Biochemist: The target is the cold shock-like protein CspC from Pseudoalteromonas.

Target sequence: MFISGLVTNFNRAKEYGFMRQCDIQGGTLKTSGDDVFFHINNIDPLSLRYVNIGSVLHFEIIETDKGSKAINIFSPLQSSQQKTNNILFS

Starting nanobody, numbered sequentially: QVQLVESGGGLVQAGASLRLSCAASGSIDGDGIGVMGWYRQAPGKQRELVAAIIVRSGRANYADSVKGRFTISRDRAKNMVYLQMNSLKPEDTAVYYCNFLRLLYDYDYESWGQGTQVTVSS

All structures and binding outcomes here are computed, not measured in an assay.

Classify the binder with Leu101→Tyr and Tyr107→Asp as affinity-enhancing, affinity-reducing or neutral.

Structural biologist: In CDR3, Leu101 rests against target Arg49, and Tyr107 grazes target Arg12. The pair is predicted to be strongly affinity-reducing. No reliable pose emerges, so I can't blame either substitution individually.

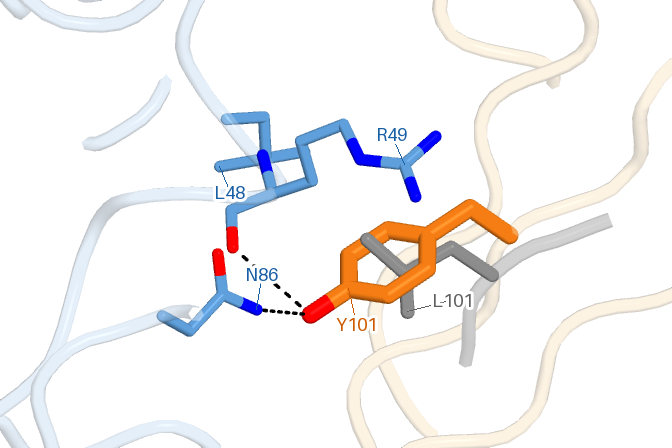
Leu101→Tyr near target Leu48, Arg49 and Asn86, with the old side chain gray, the new one orange and target residues blue. Dashes in these pictures mark polar contacts in a single prediction; a bond that most other predictions lack is treated as absent in the text.

Biochemist: Tell me what Asn61→Trp with Asp108→Asn does to affinity.

Structural biologist: Asn61 in CDR2 hydrogen-bonds to target Asp44 and touches Pro45 and Leu46; Asp108 in CDR3 forms a salt bridge with target Arg12. Predicted affinity rises greatly, making this the parent sequence. The binder shifts: Trp61 lies against target Pro45, Thr84, Ile87 and Phe89 and bonds to Asn86's backbone, while Asn108 hydrogen-bonds to target Asn52 and the backbone of Arg49 and Val51. Either nonpolar burial or the new bonds could be responsible.

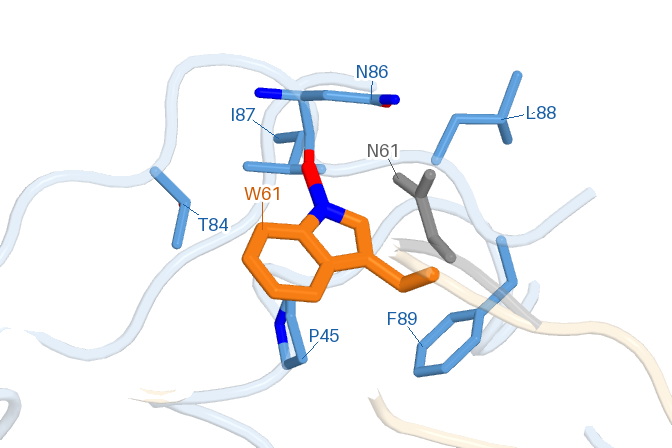
Asn61→Trp near target Pro45, Thr84, Ile87 and Phe89, with the old binder overlaid on the new pose.

Biochemist: Weaker or stronger with Ala60→Ile and Leu104→Gln?

Structural biologist: Both old residues hydrogen-bond through their backbones, Ala60 to target Ser90 and Leu104 to target Asn52. Neither, by prediction, so the parent stays. Ile60 loses its contact, while Gln104 adds a backbone bond to target Arg12, perhaps compensating.

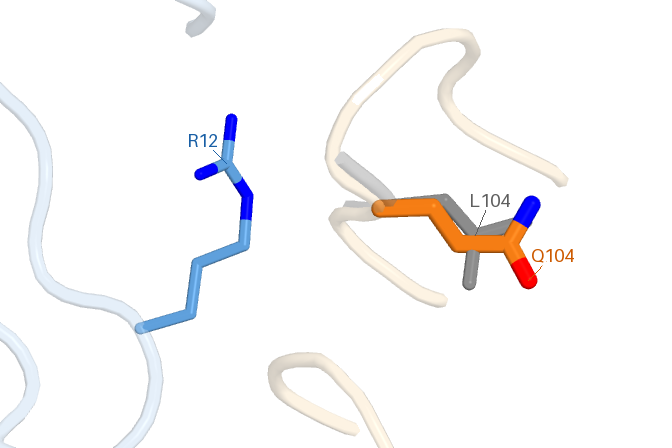
Leu104→Gln beside target Arg12.

Biochemist: Give a verdict on Arg59→Tyr with Leu101→Met: tighter, looser or the same?

Structural biologist: Arg59 touches target Ser90, and Leu101 now contacts target Leu48 and Arg49. Modelled binding is about the same, so neither is kept. Tyr59 moves to target Asn41. Met101 preserves leucine's contacts, plausibly because it is also flexible and nonpolar.

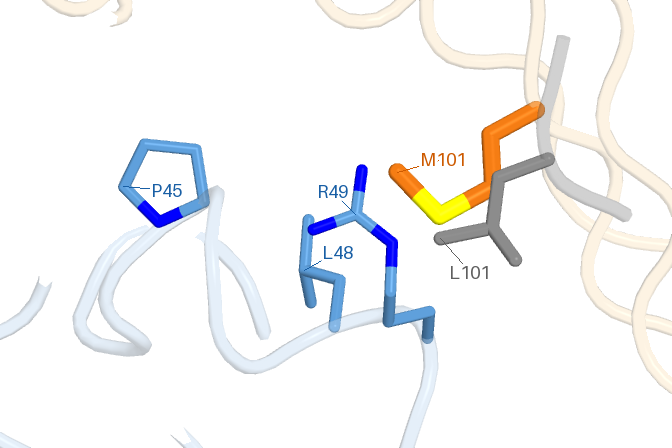
Leu101→Met beside target Pro45, Leu48 and Arg49.

Biochemist: Rate Asn108→Met with Glu110→Tyr.

Structural biologist: Asn108 bonds to target Arg49, Val51 and Asn52, and Glu110 pairs with that arginine's charge. Very harmful, the prediction says, with no dependable pose. Methionine cannot replace the amide's hydrogen bonds, nor tyrosine the negative charge, which may explain it.

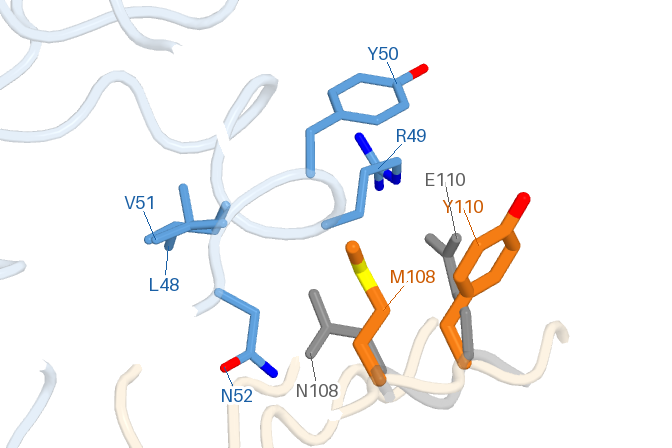
Asn108→Met and Glu110→Tyr overlaid on the earlier pose, near target Arg49, Val51 and Asn52.

Biochemist: Should I expect Gly32→Tyr with Arg59→Gln to boost binding?

Structural biologist: Gly32 in CDR1 brushes target Arg12, and Arg59 touches target Ser90. No, expect a steep decline. Tyr32 finds no lasting partner, and Gln59 bonds to target Asn41. Binder Leu103 loses target Phe10 and binder Asn108 loses target Val51, suggesting that CDR3 is disturbed.

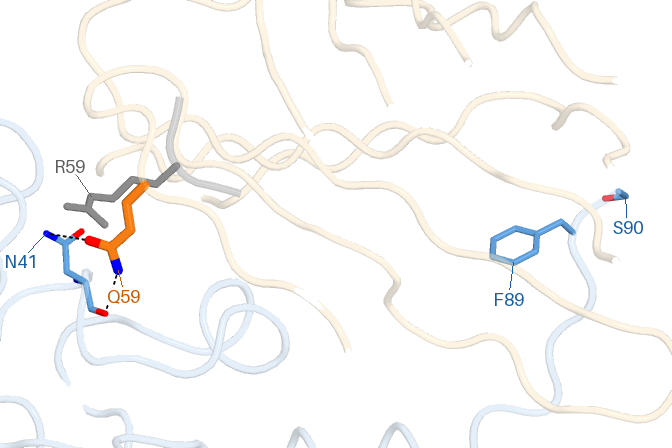
Arg59→Gln near target Asn41, Phe89 and Ser90.

Biochemist: How would you classify Leu103→Phe with Tyr105→Arg?

Structural biologist: Leu103 nestles against target Phe10 and Leu48, and Tyr105 against target Arg12. The prediction is strongly affinity-reducing, without a credible pose. The ring may crowd the nonpolar patch, or the added arginine may repel the target's.

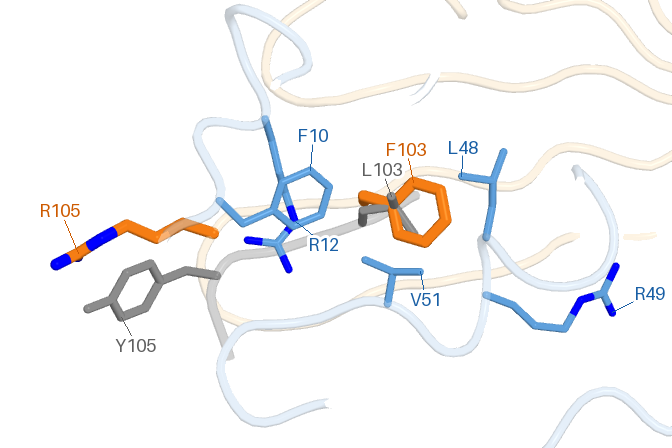
Leu103→Phe and Tyr105→Arg near target Phe10, Arg12 and Leu48.

Biochemist: What do Ile53→Val and Arg59→Lys do to affinity?

Structural biologist: Ile53 in CDR2 skims target Phe89, while Arg59 meets target Ser90. They lower it in the model. Val53 has no stable contact, and Lys59 turns to target Asn41. Both withdraw from the target's tail, a possible cost despite their conservative chemistry.

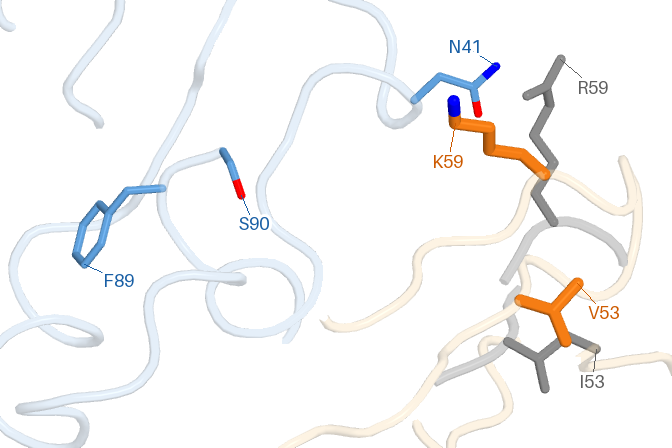
Arg59→Lys and Ile53→Val near target Asn41, Phe89 and Ser90.

Biochemist: Is the candidate with Trp61→Asn and Tyr105→Glu weaker or stronger?

Structural biologist: Trp61 spans target Pro45 and the tail, and Tyr105 leans on target Arg12. Neither, as computed, and the parent stands. The pose shifts, Asn61 regains its original contacts, and Glu105 forms a salt bridge with target Arg12. That bridge may offset losing the ring, so tryptophan doesn't seem indispensable.

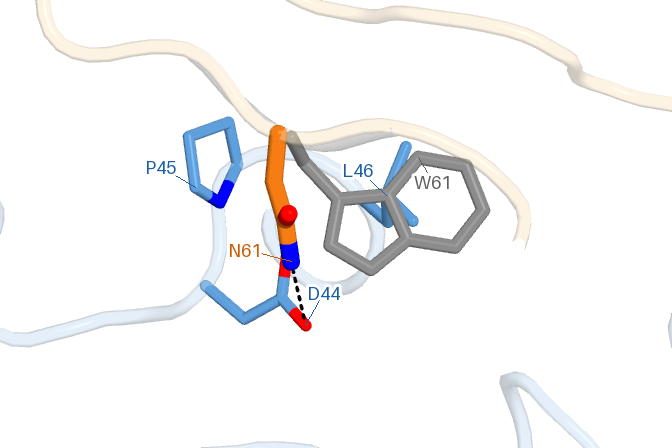
Trp61→Asn near target Asp44, Pro45 and Leu46, with the old binder overlaid on the new pose.

Biochemist: Tighter, looser or the same with Arg59→Tyr and Leu104→Asp?

Structural biologist: Arg59 contacts target Ser90, and Leu104's backbone bonds to target Asn52. Tighter, by prediction, and this becomes the parent sequence. Tyr59 and binder Trp61 engage target Asn41, while Asp104's backbone bonds to target Arg12. Tyr59 brought no gain alongside Met101, so an acid near that arginine may be helping, though no salt bridge appears.

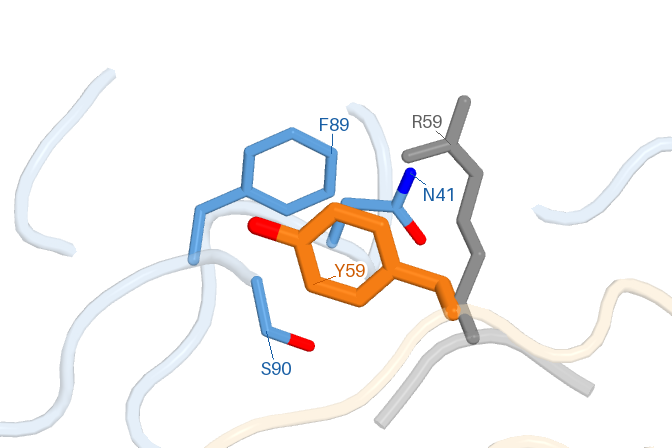
Arg59→Tyr near target Asn41, Phe89 and Ser90.

Biochemist: How do you rate Trp61→Thr with Leu101→Gln?

Structural biologist: Trp61 now covers target Asn41, Pro45 and Leu48 and bonds to the backbone of Asn41 and Ile43. Leu101 contacts target Leu48 and Arg49. Most likely very harmful: the prediction yields no trustworthy pose. Both substitutions probably strip nonpolar cover from target Leu48.

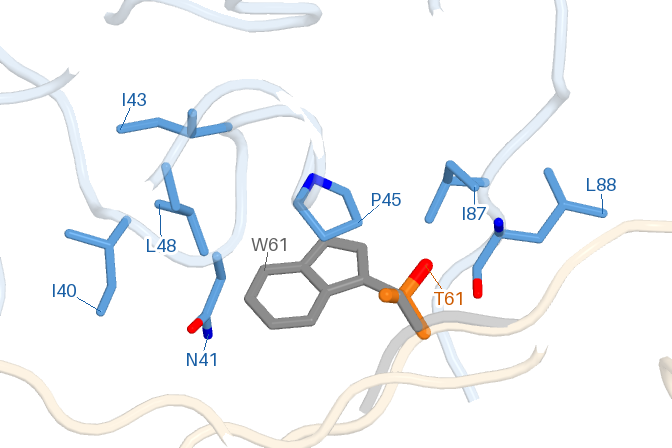
Trp61→Thr overlaid on the earlier pose, near target Asn41, Ile43, Pro45 and Leu48.

Biochemist: Should Trp61→Lys with Asp106→Trp boost binding?

Structural biologist: Trp61 holds those same contacts, and Asp106 in CDR3 only grazes target Asn52. No, expect a decline. Lys61 keeps the hydrogen bonds and target Pro45 but loses Leu48, perhaps for lack of a broad ring. Trp106 adds no appreciable contact.

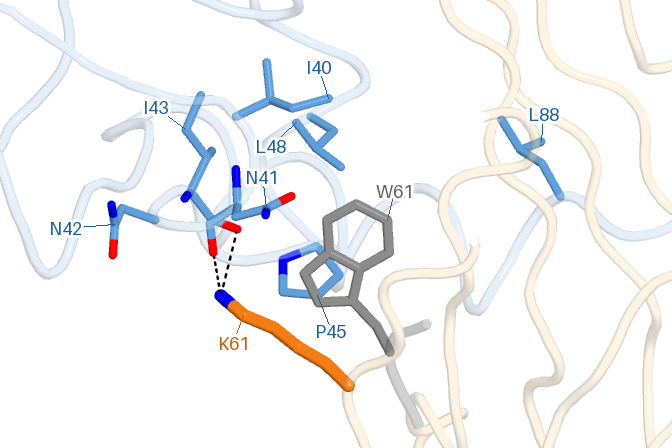
Trp61→Lys near target Asn41, Ile43, Pro45 and Leu48.

Biochemist: Classify Tyr59→Arg with Tyr107→Gly.

Structural biologist: Tyr59 rests on target Asn41, while Tyr107 has no persistent contact. The pair is predicted to be affinity-enhancing and becomes the parent sequence. Arg59 meets target Phe89 and Ser90, and the binder's framework Gln46 and Leu49 reach target Gln81 and Gln82. Gly107 touches nothing steadily, so any benefit from it may involve loop flexibility.

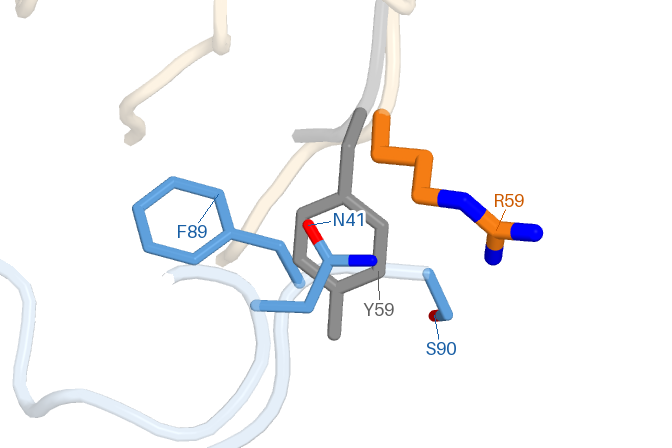
Tyr59→Arg near target Asn41, Phe89 and Ser90.

Biochemist: Tell me how Arg59→Lys with Ala60→Leu affects affinity.

Structural biologist: Arg59 lies against target Phe89 and Ser90, and Ala60 pairs backbones with that serine. Predicted affinity falls sharply. The binder shifts, Lys59 goes to target Asn41, and Leu60 loses the backbone bond. Isoleucine at 60 lost it too without an overall penalty, so that alone is unlikely to explain the fall.

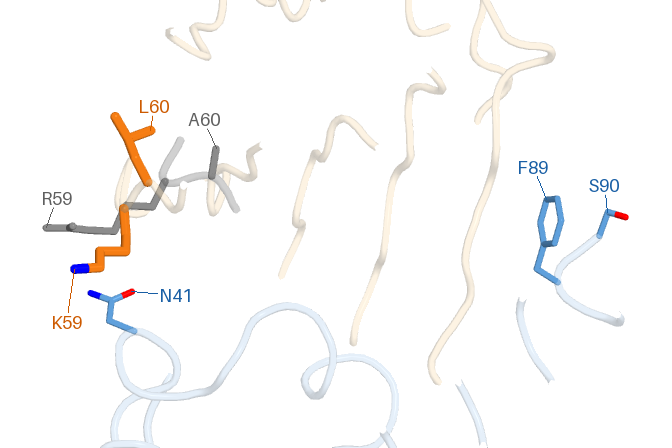
Arg59→Lys and Ala60→Leu near target Asn41, Phe89 and Ser90.

Biochemist: Weaker or stronger with Leu103→Asn and Glu110→Gln?

Structural biologist: Leu103 sits on target Phe10 and Leu48, and Glu110 forms the salt bridge with target Arg49. Much weaker, as modelled. Asn103 finds hydrogen bonds to target Arg12, Leu48 and Val51, but Gln110 scarcely reaches Arg49. The new bonds apparently cannot repay the lost packing and charge pairing.

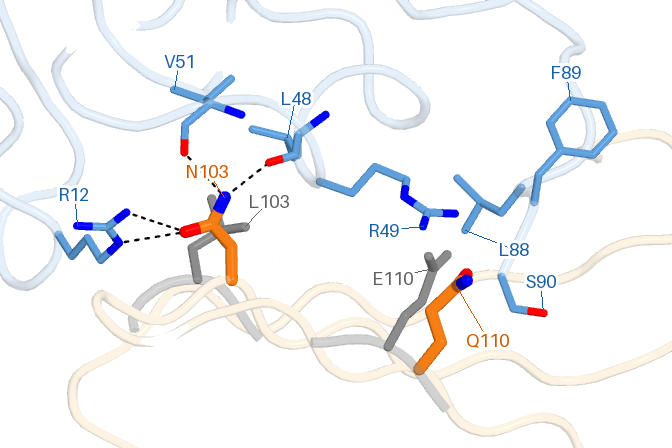
Leu103→Asn and Glu110→Gln near target Arg12, Leu48, Arg49 and Val51.

Biochemist: Your verdict on Ile33→Gln with Val35→Phe?

Structural biologist: In CDR1, Ile33 contacts target Phe10, Arg12, Glu15 and Ile40, and Val35 touches target Leu48. Far looser, by prediction. Gln33 bonds to target Glu15 but gives up Phe10 and Ile40. Phe35 reaches that isoleucine, while binder Ile54 loses it. A polar group and a bulky ring may both fit this nonpolar patch poorly.

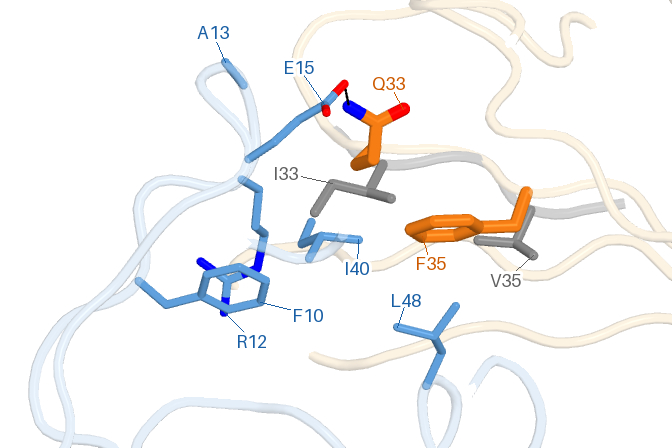
Ile33→Gln and Val35→Phe near target Phe10, Glu15, Ile40 and Leu48.

Biochemist: Rate Ile53→Phe with Leu101→Ile.

Structural biologist: Ile53 lightly touches target Phe89, and Leu101 contacts target Leu48 and Arg49. Very harmful, according to the model. Phe53 makes no lasting contact, Ile101 keeps only target Arg49, and several contacts with the target's tail vanish. Branching nearer the backbone may put target Leu48 out of reach.

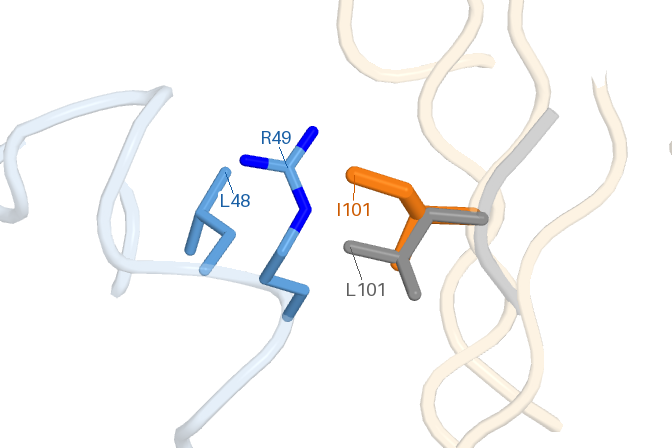
Leu101→Ile beside target Leu48 and Arg49.

Biochemist: Should I expect a boost from Leu101→Thr with Leu103→Tyr?

Structural biologist: These leucines share target Leu48, with Leu101 also on Arg49 and Leu103 on Phe10. No, expect a large decline, with no convincing pose. Threonine may be too short and polar, and tyrosine too bulky.

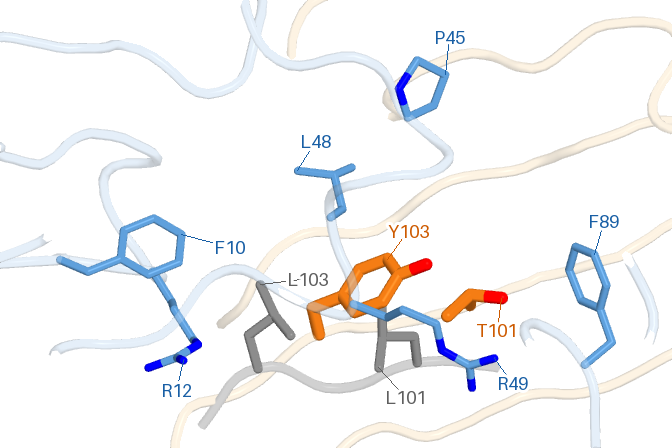
Leu103→Tyr and Leu101→Thr near target Phe10, Leu48 and Arg49.

Biochemist: And how do you classify Leu103→Arg with Asn108→Glu?

Structural biologist: Leu103 covers target Phe10 and Leu48, and Asn108 bonds to the backbone of target Arg49 and Val51. Strongly affinity-reducing is the prediction, and no pose is reliable. Arginine probably brings charge into a nonpolar patch, while glutamate cannot donate hydrogen bonds to backbone carbonyls.

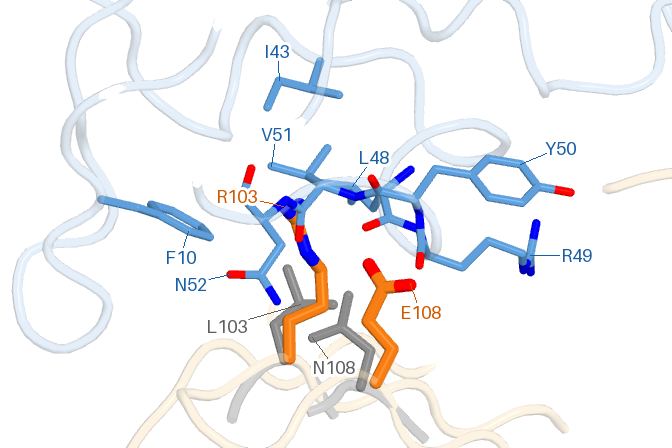
Leu103→Arg and Asn108→Glu overlaid on the earlier pose, near target Phe10, Leu48, Arg49 and Val51.

Biochemist: Which design comes out best overall?

Structural biologist: The one carrying Asn61→Trp, Leu104→Asp, Tyr107→Gly and Asp108→Asn. It has a confidently modelled interface and is predicted to bind far better than the starting nanobody.

Final sequence: QVQLVESGGGLVQAGASLRLSCAASGSIDGDGIGVMGWYRQAPGKQRELVAAIIVRSGRAWYADSVKGRFTISRDRAKNMVYLQMNSLKPEDTAVYYCNFLRLDYDGNYESWGQGTQVTVSS

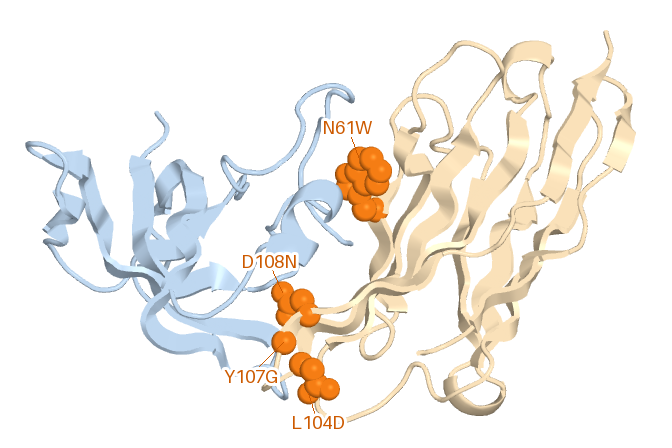
The final complex, with the target pale blue, the binder pale orange and side chains that differ from the start as orange spheres.

Biochemist: What does this target want from a binder?

Structural biologist: The predictions favor aliphatic side chains over the target's Phe10, Ile40 and Leu48, supplied by binder Ile33, Val35, Leu101 and Leu103. Methionine appears tolerable at 101, but every candidate replacing Leu103 fares much worse.

They also favor polar partners around that patch: binder Glu110 for target Arg49, binder Arg56 for target Glu15, and the amide of binder Asn108 for the backbone of target Arg49 and Val51. Binder Arg59, Ala60 and Trp61 hold the target's tail, though positions 59 to 61 accept some alternatives. Asp104 and Gly107 accompany gains for less certain reasons.

The predictions argue against rings or polar groups in place of the central aliphatic residues, lysine at 59, and removing the charge at 110. Because substitutions come in pairs, each single-position preference remains an inference.